The target is small ubiquitin-related modifier 1-B (SUMO1-B) from Xenopus laevis, a protein that cells attach to other proteins to regulate them. The site is a stretch of beta sheet and its neighbouring loops, where hydrophobic side chains lie among charged and polar ones.

Target sequence: MSDQEAKPSSEDLGDKKEGGDYIKLKVIGQDSSEIHFKVKMTTHLKKLKESYCQRQGVPMNSLRFLFEGQRISDHQTPKELGMEEEDVIEVYQEQTGG

The starting binder, an antibody Fv: VH: QVQLQESGPGLVKPSETLSLTCTVSGFSIDITVLHWVRQAPGKGLEWLGVIILGITPHYNTPFTSRLTISVDTSKNQFSLKLSSVTAADTAVYYCARQASFLPDHWGQGTLVTVSS VL: EIVLTQSPDFQSVTPKEKVTITCRASQSVPKLLHWYQQKPDQSPKLLIKHASKLESGIPSRFSGSGSGTDFTLTINSLEAEDAATYYCQQFHKNRLTFGQGTKLEIK

Predicted complex (target, then binder):
């Protein structure tokens, strides 16, 4: 259960035992609520988005996740985005209305 | 690299509309959060408003009746219009990009003087 | 609406001194409080983000701390180039708020 909600895939078991392959990311909404996720540097961030949306009780397509002012795509990883320990992900409601 | 640059007239007559444009590069305006901030001579920083994801503006309370923030995604620009200006609107105007809930990149600022 | 109140408004300081600037929020805020330095005729420059994280390229003599309503910026051994105005800033519910500023001058 908990293994699949906030943890990265287990694709690389060669990582150091001392935990150098995981980082903590802070996911912060417009209401300033804060949820922390521990993710492997190679995990597709879709998993983080899904877990956050499930926790908030909303569909995936209702929220936009930003890092460093740029949208996070489902296939991107913390490594590809240059994320570090304690980095912040902003979450906004998608602007679908006119 | 992320860059922002303000442009517009440096002198505006009282009662007219102040119009400024911020041209950005190094990021797409429709997927970011962008702010206007001003600073009157010798005074502190005053937040004017934000536009979220290129669509939804939020304005500081004193400016809700006079301020419009808008976007032109095809030109990678966002704009400020402040109507019915007075001398109290004389300030340096900054545009800024938000990351991690803070303005992390600022334009150089442009001075706008409201004078007859 | 959240009001940020800095103290002091102004301080004349000597190089090598430790300087502490405070920022008090009118209601509790998460550690989404940030500190900026502004020198004359320049744009504000980010120093500290998220209460205590030093921005890349900022000298280690700068540090930040605090939570809730009370936050501090510390300059551990002041340099002459630190003469500037300092602002705290927070973002909450789509609104940005700055403190009124603290001006530091070198004697």
């Amino acid at each position: 259960m908990s293994d699949q909600e906030a943890k990265p895939s287990s694709e690389d078991l060669g990582d150091k035992k001392e935990g150098g392959d995981y980082i903590k990311l802070k996911v912060i909404g417009q209401d300033s609520s804060e949820i922390h996720f521990k993710v492997k540097m190679t995990t597709h961030l879709k998993k983080l988005k899904e877990s956050y949306c499930q926790r908030q009780g909303v569909p995936m397509n209702s929220l936009r996740f930003l890092f460093e002012g740029q949208r996070i795509s489902d296939h991107q990883t913390p490594k590809e985005l240059g994320m570090e320990e304690e980095d912040v992900i902003e979450v906004y409601q998608e602007q679908t209305g006119g | 690299q992320v860059q922002l640059q303000e442009s517009g007239p440096g002198l505006v007559k009282p009662s007219e509309t102040l119009s400024l444009t911020c041209t950005v590069s190094g990021f797409s305006i429709d997927i970011t959060v962008l702010h206007w901030v001003r600073q009157a001579p010798g005074k502190g920083l005053e937040w004017l408003g934000v536009i979220i994801l290129g669509i939804t503006p939020h304005y500081n309370t004193p400016f809700t009746s006079r301020l419009t923030i808008s976007v032109d995604t095809s030109k990678n620009q966002f704009s400020l219009k402040l109507s019915s200006v007075t001398a109290a609107d004389t300030a340096v105007y900054y545009c800024a990009r938000q990351a991690s809930f803070l303005p992390d990149h600022w334009g150089q600022g442009t001075l706008v003087t409201v004078s007859s | 609406e959240i009001v940020l109140t800095q103290s002091p408004d102004f301080q004349s300081v000597t190089p090598k001194e430790k300087v502490t600037i405070t920022c008090r929020a009118s209601q509790s805020v998460p550690k989404l409080l940030h500190w900026y330095q502004q020198k004359p005729d320049q744009s504000p420059k980010l120093l500290i983000k998220h209460a205590s994280k030093l921005e890349s390229g900022i000298p280690s003599r700068f540090s930040g701390s605090g939570s809730g309503t009370d936050f501090t910026l510390t300059i551990n051994s002041l340099e002459a180039e630190d003469a500037a105005t300092y602002y705290c800033q927070q973002f909450h519910k789509n609104r940005l708020t700055f403190g009124q500023g603290t001006k530091l001058e070198i004697k």

Heavy and light chain residues carry the prefixes H: and L:, while target residues have none, and numbering is sequential along each chain. All structures and outcomes here are computed, and none has been checked by experiment. Each mutant is built on, and compared with, the best design so far, called the working design.

## Mutant 1

Q: What does H:L53D do in CDR-H2?

A: It is predicted to be neutral and is set aside. Leucine rests against R64, L66 and Q95, whereas aspartate keeps only Q95. New hydrogen bonds from CDR-H1 may offset the lost packing.

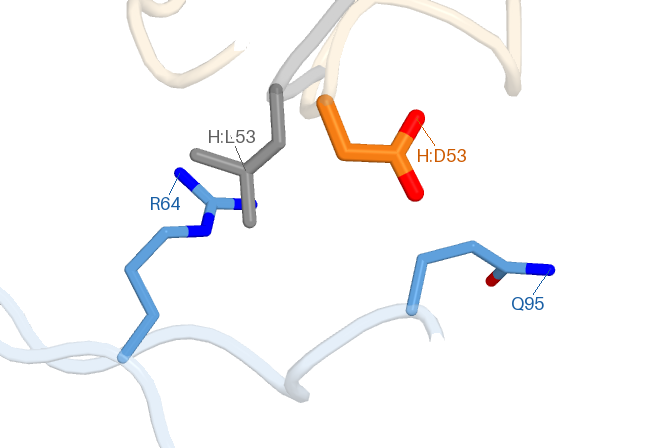
H:L53D near R64 and Q95, with the old side chain in gray (overlaid on the new pose), the new one in orange and target residues in blue. Only one of the repeated predictions is pictured each time, with dashes for its possible hydrogen bonds; only those that persist from model to model count as bonds in the text.

## Mutant 2

Q: How does H:I31D fare in CDR-H1?

A: It ranks higher and becomes the working design. Isoleucine lies against Q70, while aspartate forms salt bridges with R64 and R71. A negative charge probably suits this basic patch better than a hydrocarbon does.

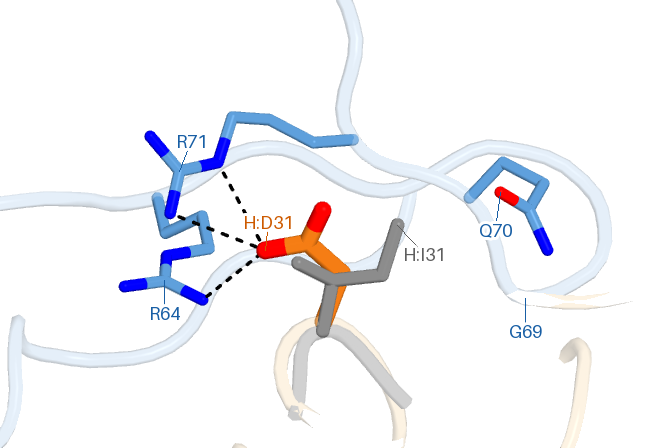
H:I31D with R64, G69, Q70 and R71.

## Mutant 3

Q: What about pairing H:T32A in CDR-H1 with H:L53M?

A: The ranking hardly moves, so neither is kept. Alanine gives up threonine's faint contact with G69 and Q70. Methionine trades packing against R64 and L66 for a backbone hydrogen bond to R64.

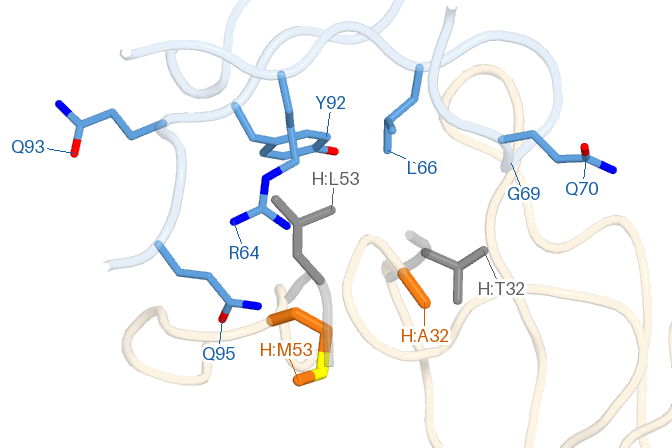
H:L53M and H:T32A amid R64, L66, G69 and Q70.

## Mutant 4

Q: What happens when H:D30A in CDR-H1 joins H:A99S and H:F101N in CDR-H3?

A: The trio comes out behind in the prediction. H:A30 preserves the backbone bond to R64, and serine adds a hydrogen bond to the E68 backbone. Asparagine, however, loses the phenyl ring's packing against I28 and E90, a plausible cause that this combination cannot isolate.

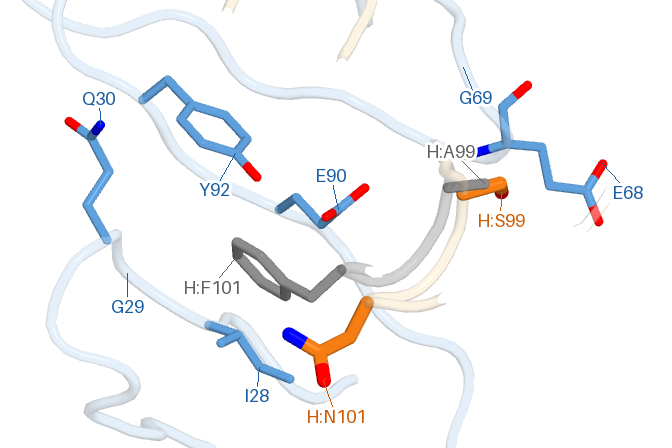
H:F101N and H:A99S near I28, E68 and E90.

## Mutant 5

Q: How do H:D30S, L:P30N in CDR-L1 and L:K93N in CDR-L3 perform together?

A: They are predicted to be beneficial, and all carry forward. The backbone bonds from H:30 to R64 and from L:93 to Q30 persist, and L:N30 now grazes S32. These contacts do not explain the gain.

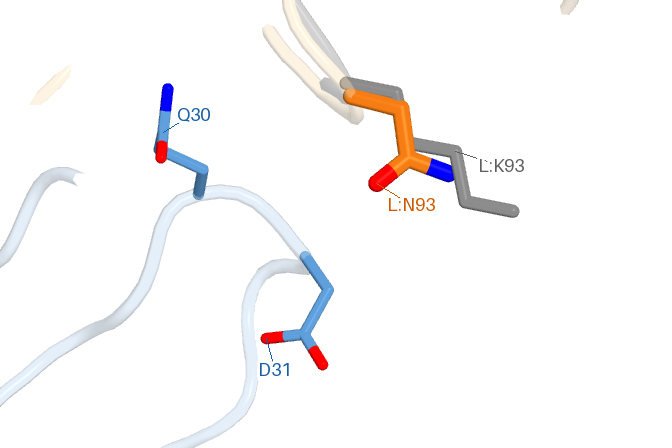
L:K93N beside Q30 and D31.

## Mutant 6

Q: What comes of combining H:T32A with H:D104A in CDR-H3?

A: The pair comes out ahead in the prediction and enters the working design. Threonine only brushes G69, and neither the aspartate nor the new alanines hold a steady contact. H:R97, though, gains packing and a hydrogen bond to the G69 backbone, so the benefit may be indirect.

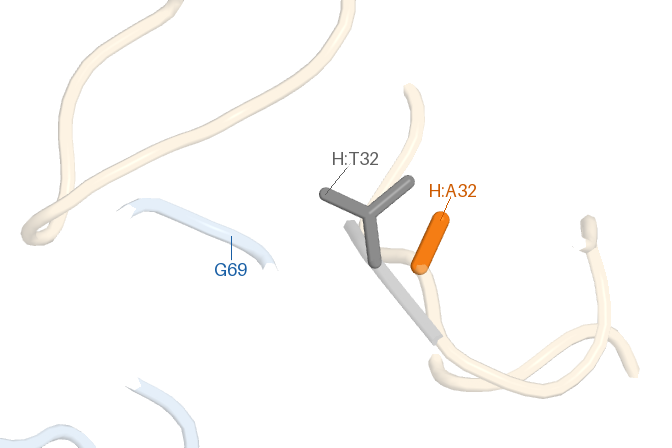
H:T32A next to G69.

## Mutant 7

Q: Where do H:T56H in CDR-H2, plus L:N30K and L:L32M in CDR-L1, land?

A: They rank about level with the working design, which stays. Histidine forfeits threonine's hydrogen bond to Q95. Lysine skims S32 and E34 as asparagine does, and methionine takes over leucine's hydrophobic contact with I28.

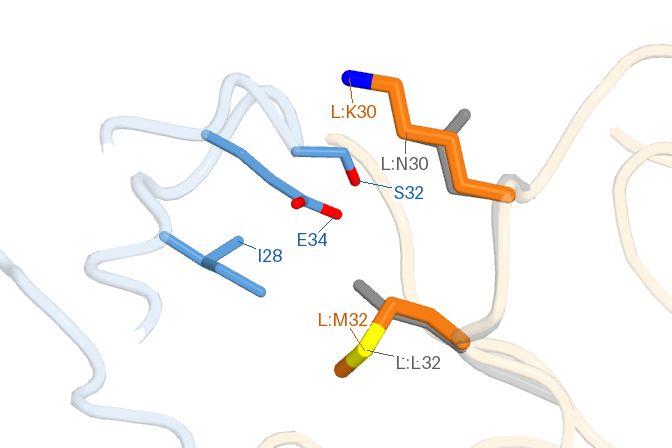
L:L32M and L:N30K with I28, S32 and E34.

## Mutant 8

Q: What is the effect of H:A99K?

A: It is predicted to destabilize the complex. Lysine retains alanine's packing against E68 and adds a salt bridge, but H:S100 loses its hydrogen bond to that glutamate. The new charge pair may not repay the disturbance to its neighbours.

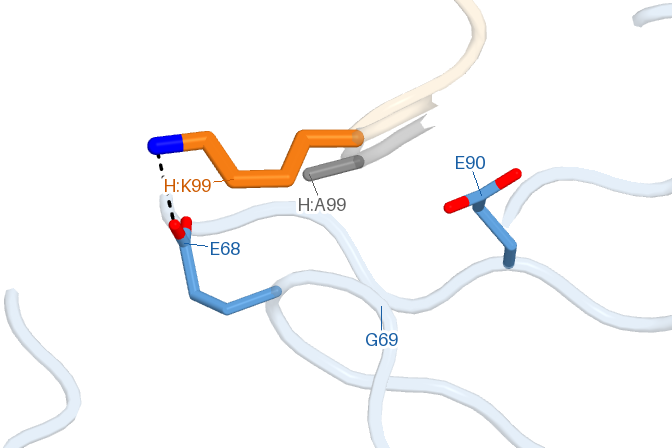
H:A99K among E68, G69 and E90.

## Mutant 9

Q: How does CDR-H2 respond to H:L53W?

A: The mutant ranks far lower. Leucine touches R64 and Q95, while tryptophan lies against R64, L66 and Y92. Meanwhile H:I52 loses Y92 and Q95, and H:T56 loses its bond to Q95, suggesting that the bulky ring displaces the loop.

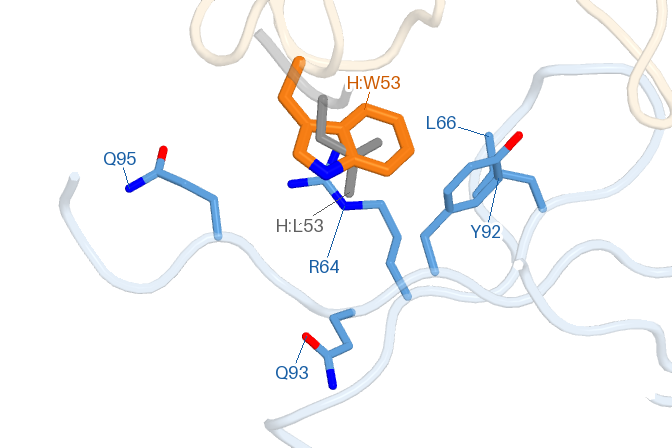
H:L53W with R64, L66, Y92 and Q95.

## Mutant 10

Q: What if H:S30D and H:L53M accompany L:N94L in CDR-L3?

A: This set is predicted to be deleterious. H:30 keeps its backbone bond to R64, methionine adds L66 and Y92 to its contacts, and L:94 still grazes Q30 but leaves Y92. The backbone bond between L:N93 and Q30 disappears, which may matter, though no single mutation can be blamed.

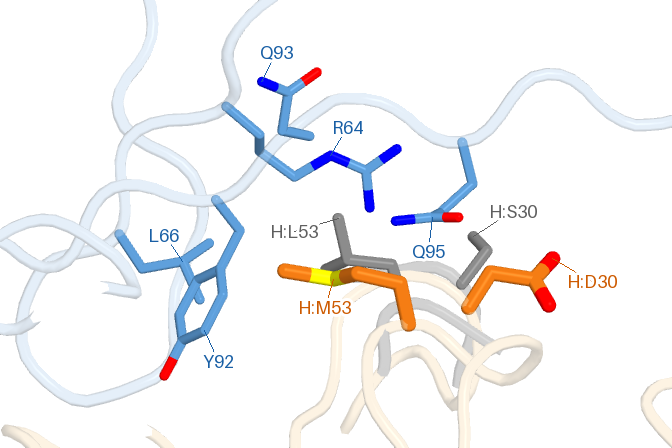
H:L53M and H:S30D near R64, L66, Y92 and Q95.

## Mutant 11

Q: How do H:I55E in CDR-H2, H:L102A in CDR-H3 and L:H92Q in CDR-L3 add up?

A: The prediction is essentially unchanged, and they are left out. Glutamate swaps contact with Q95 for the like-charged E94, while glutamine keeps the hydrogen bond to S32 and adds packing. Those effects may cancel. H:102 has no stable target contact in either form.

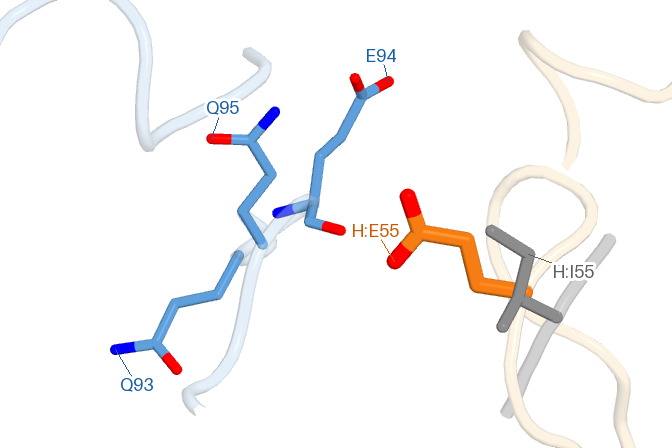
H:I55E alongside Q93, E94 and Q95.

## Mutant 12

Q: What follows from H:T56H together with H:Q98L in CDR-H3?

A: The pair comes out far behind in the prediction. Glutamine hydrogen-bonds to E90 and Y92, which leucine's side chain cannot do, and histidine replaces the bond to Q95 with packing. Since H:T56H also appears in the neutral mutant 7, H:Q98L is the likelier cause.

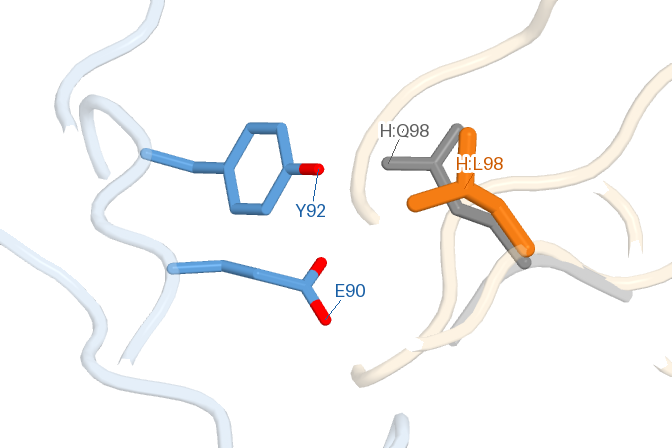
H:Q98L facing E90 and Y92.

## Mutant 13

Q: Where does H:F101I place?

A: It ranks lower. Isoleucine maintains the packing against I28 and E90 and the backbone bond to E90, but no longer reaches V88. A broad aromatic ring seems to cover these strands better.

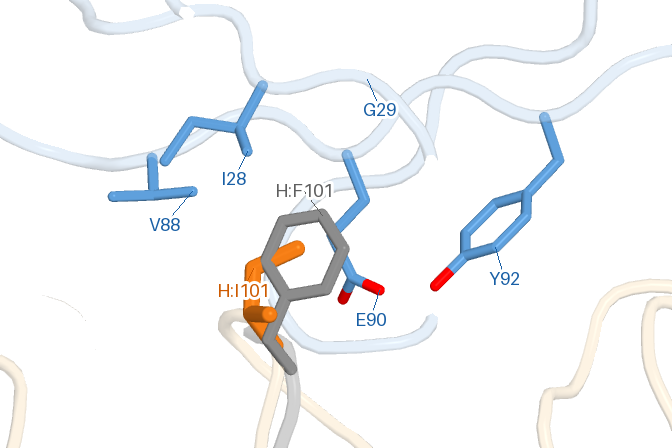
H:F101I over I28, V88 and E90.

## Mutant 14

Q: What does L:N30G change?

A: It is predicted to be neutral and is not retained. Asparagine only skims S32 and E34, so there is probably little to lose when glycine lets go.

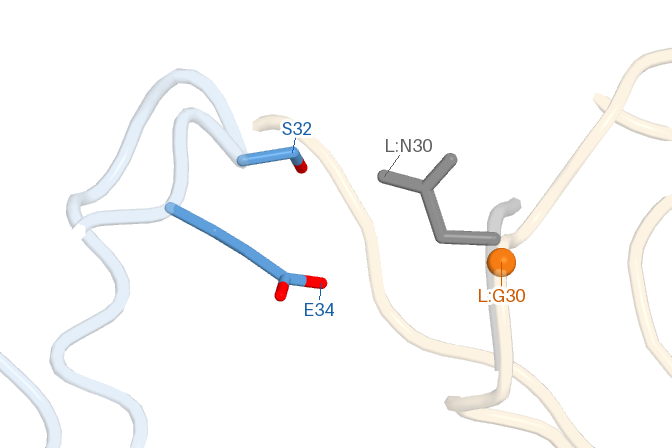
L:N30G near S32 and E34.

## Mutant 15

Q: How does H:V33F do in CDR-H1?

A: It is predicted to be strongly deleterious. Valine sits against Y92, and a phenyl ring may simply not fit there. The mutant complex cannot be modelled reliably, so its contacts are unknown.

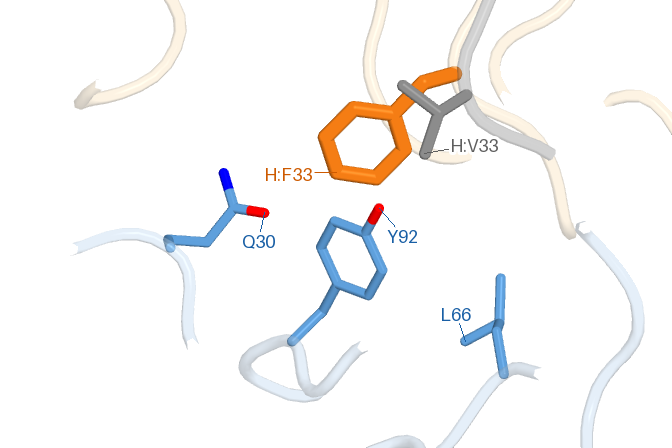
H:V33F with Q30, L66 and Y92.

## Mutant 16

Q: What does L:N94L do alone?

A: It is predicted to stabilize the complex and is kept. Asparagine lightly brushes Q30 and Y92, whereas leucine settles against Y92, plausibly a better match for the aromatic ring. CDR-H2 also gains backbone bonds to R64 and Q95, although H:S30 and H:D31 lose their links to R64. The setback in mutant 10 therefore seems to depend on the accompanying mutations.

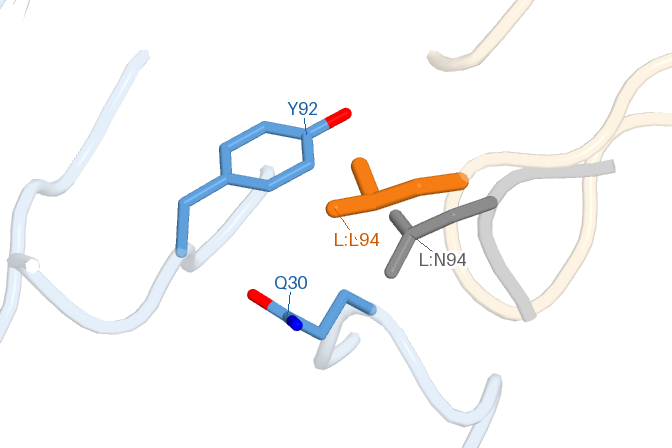
L:N94L beside Q30 and Y92.

## The overall best

Mutant 16 ranks far higher than the start. It carries H:D30S, H:I31D, H:T32A, H:D104A, L:P30N, L:K93N and L:N94L.

Final sequence: VH: QVQLQESGPGLVKPSETLSLTCTVSGFSISDAVLHWVRQAPGKGLEWLGVIILGITPHYNTPFTSRLTISVDTSKNQFSLKLSSVTAADTAVYYCARQASFLPAHWGQGTLVTVSS VL: EIVLTQSPDFQSVTPKEKVTITCRASQSVNKLLHWYQQKPDQSPKLLIKHASKLESGIPSRFSGSGSGTDFTLTINSLEAEDAATYYCQQFHNLRLTFGQGTKLEIK

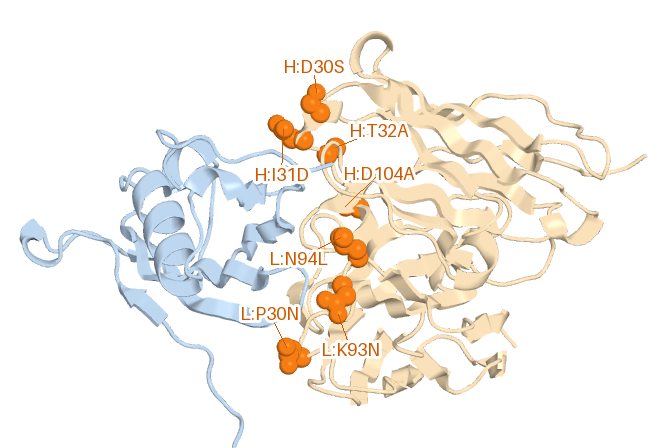
The final complex, with the target in pale blue, the binder in pale orange and side chains that differ from the start as orange spheres.

## What this target wants

The predictions favor hydrophobic cover for the strands: an aromatic ring at H:101 across I28 and V88, and aliphatic side chains at H:33, H:52 and L:94 around Y92. Within that cover they favor a hydrogen-bonding glutamine at H:98 for E90 and Y92. Toward the basic patch of R64 and R71, they favor an acidic residue at H:31.

They argue against large rings at H:33 and H:53, lysine in place of the small H:A99, and giving up the ring at H:101. L:30 appears tolerant, as does H:53 when the replacement is as small as aspartate. An added contact is best judged together with what its neighbours lose.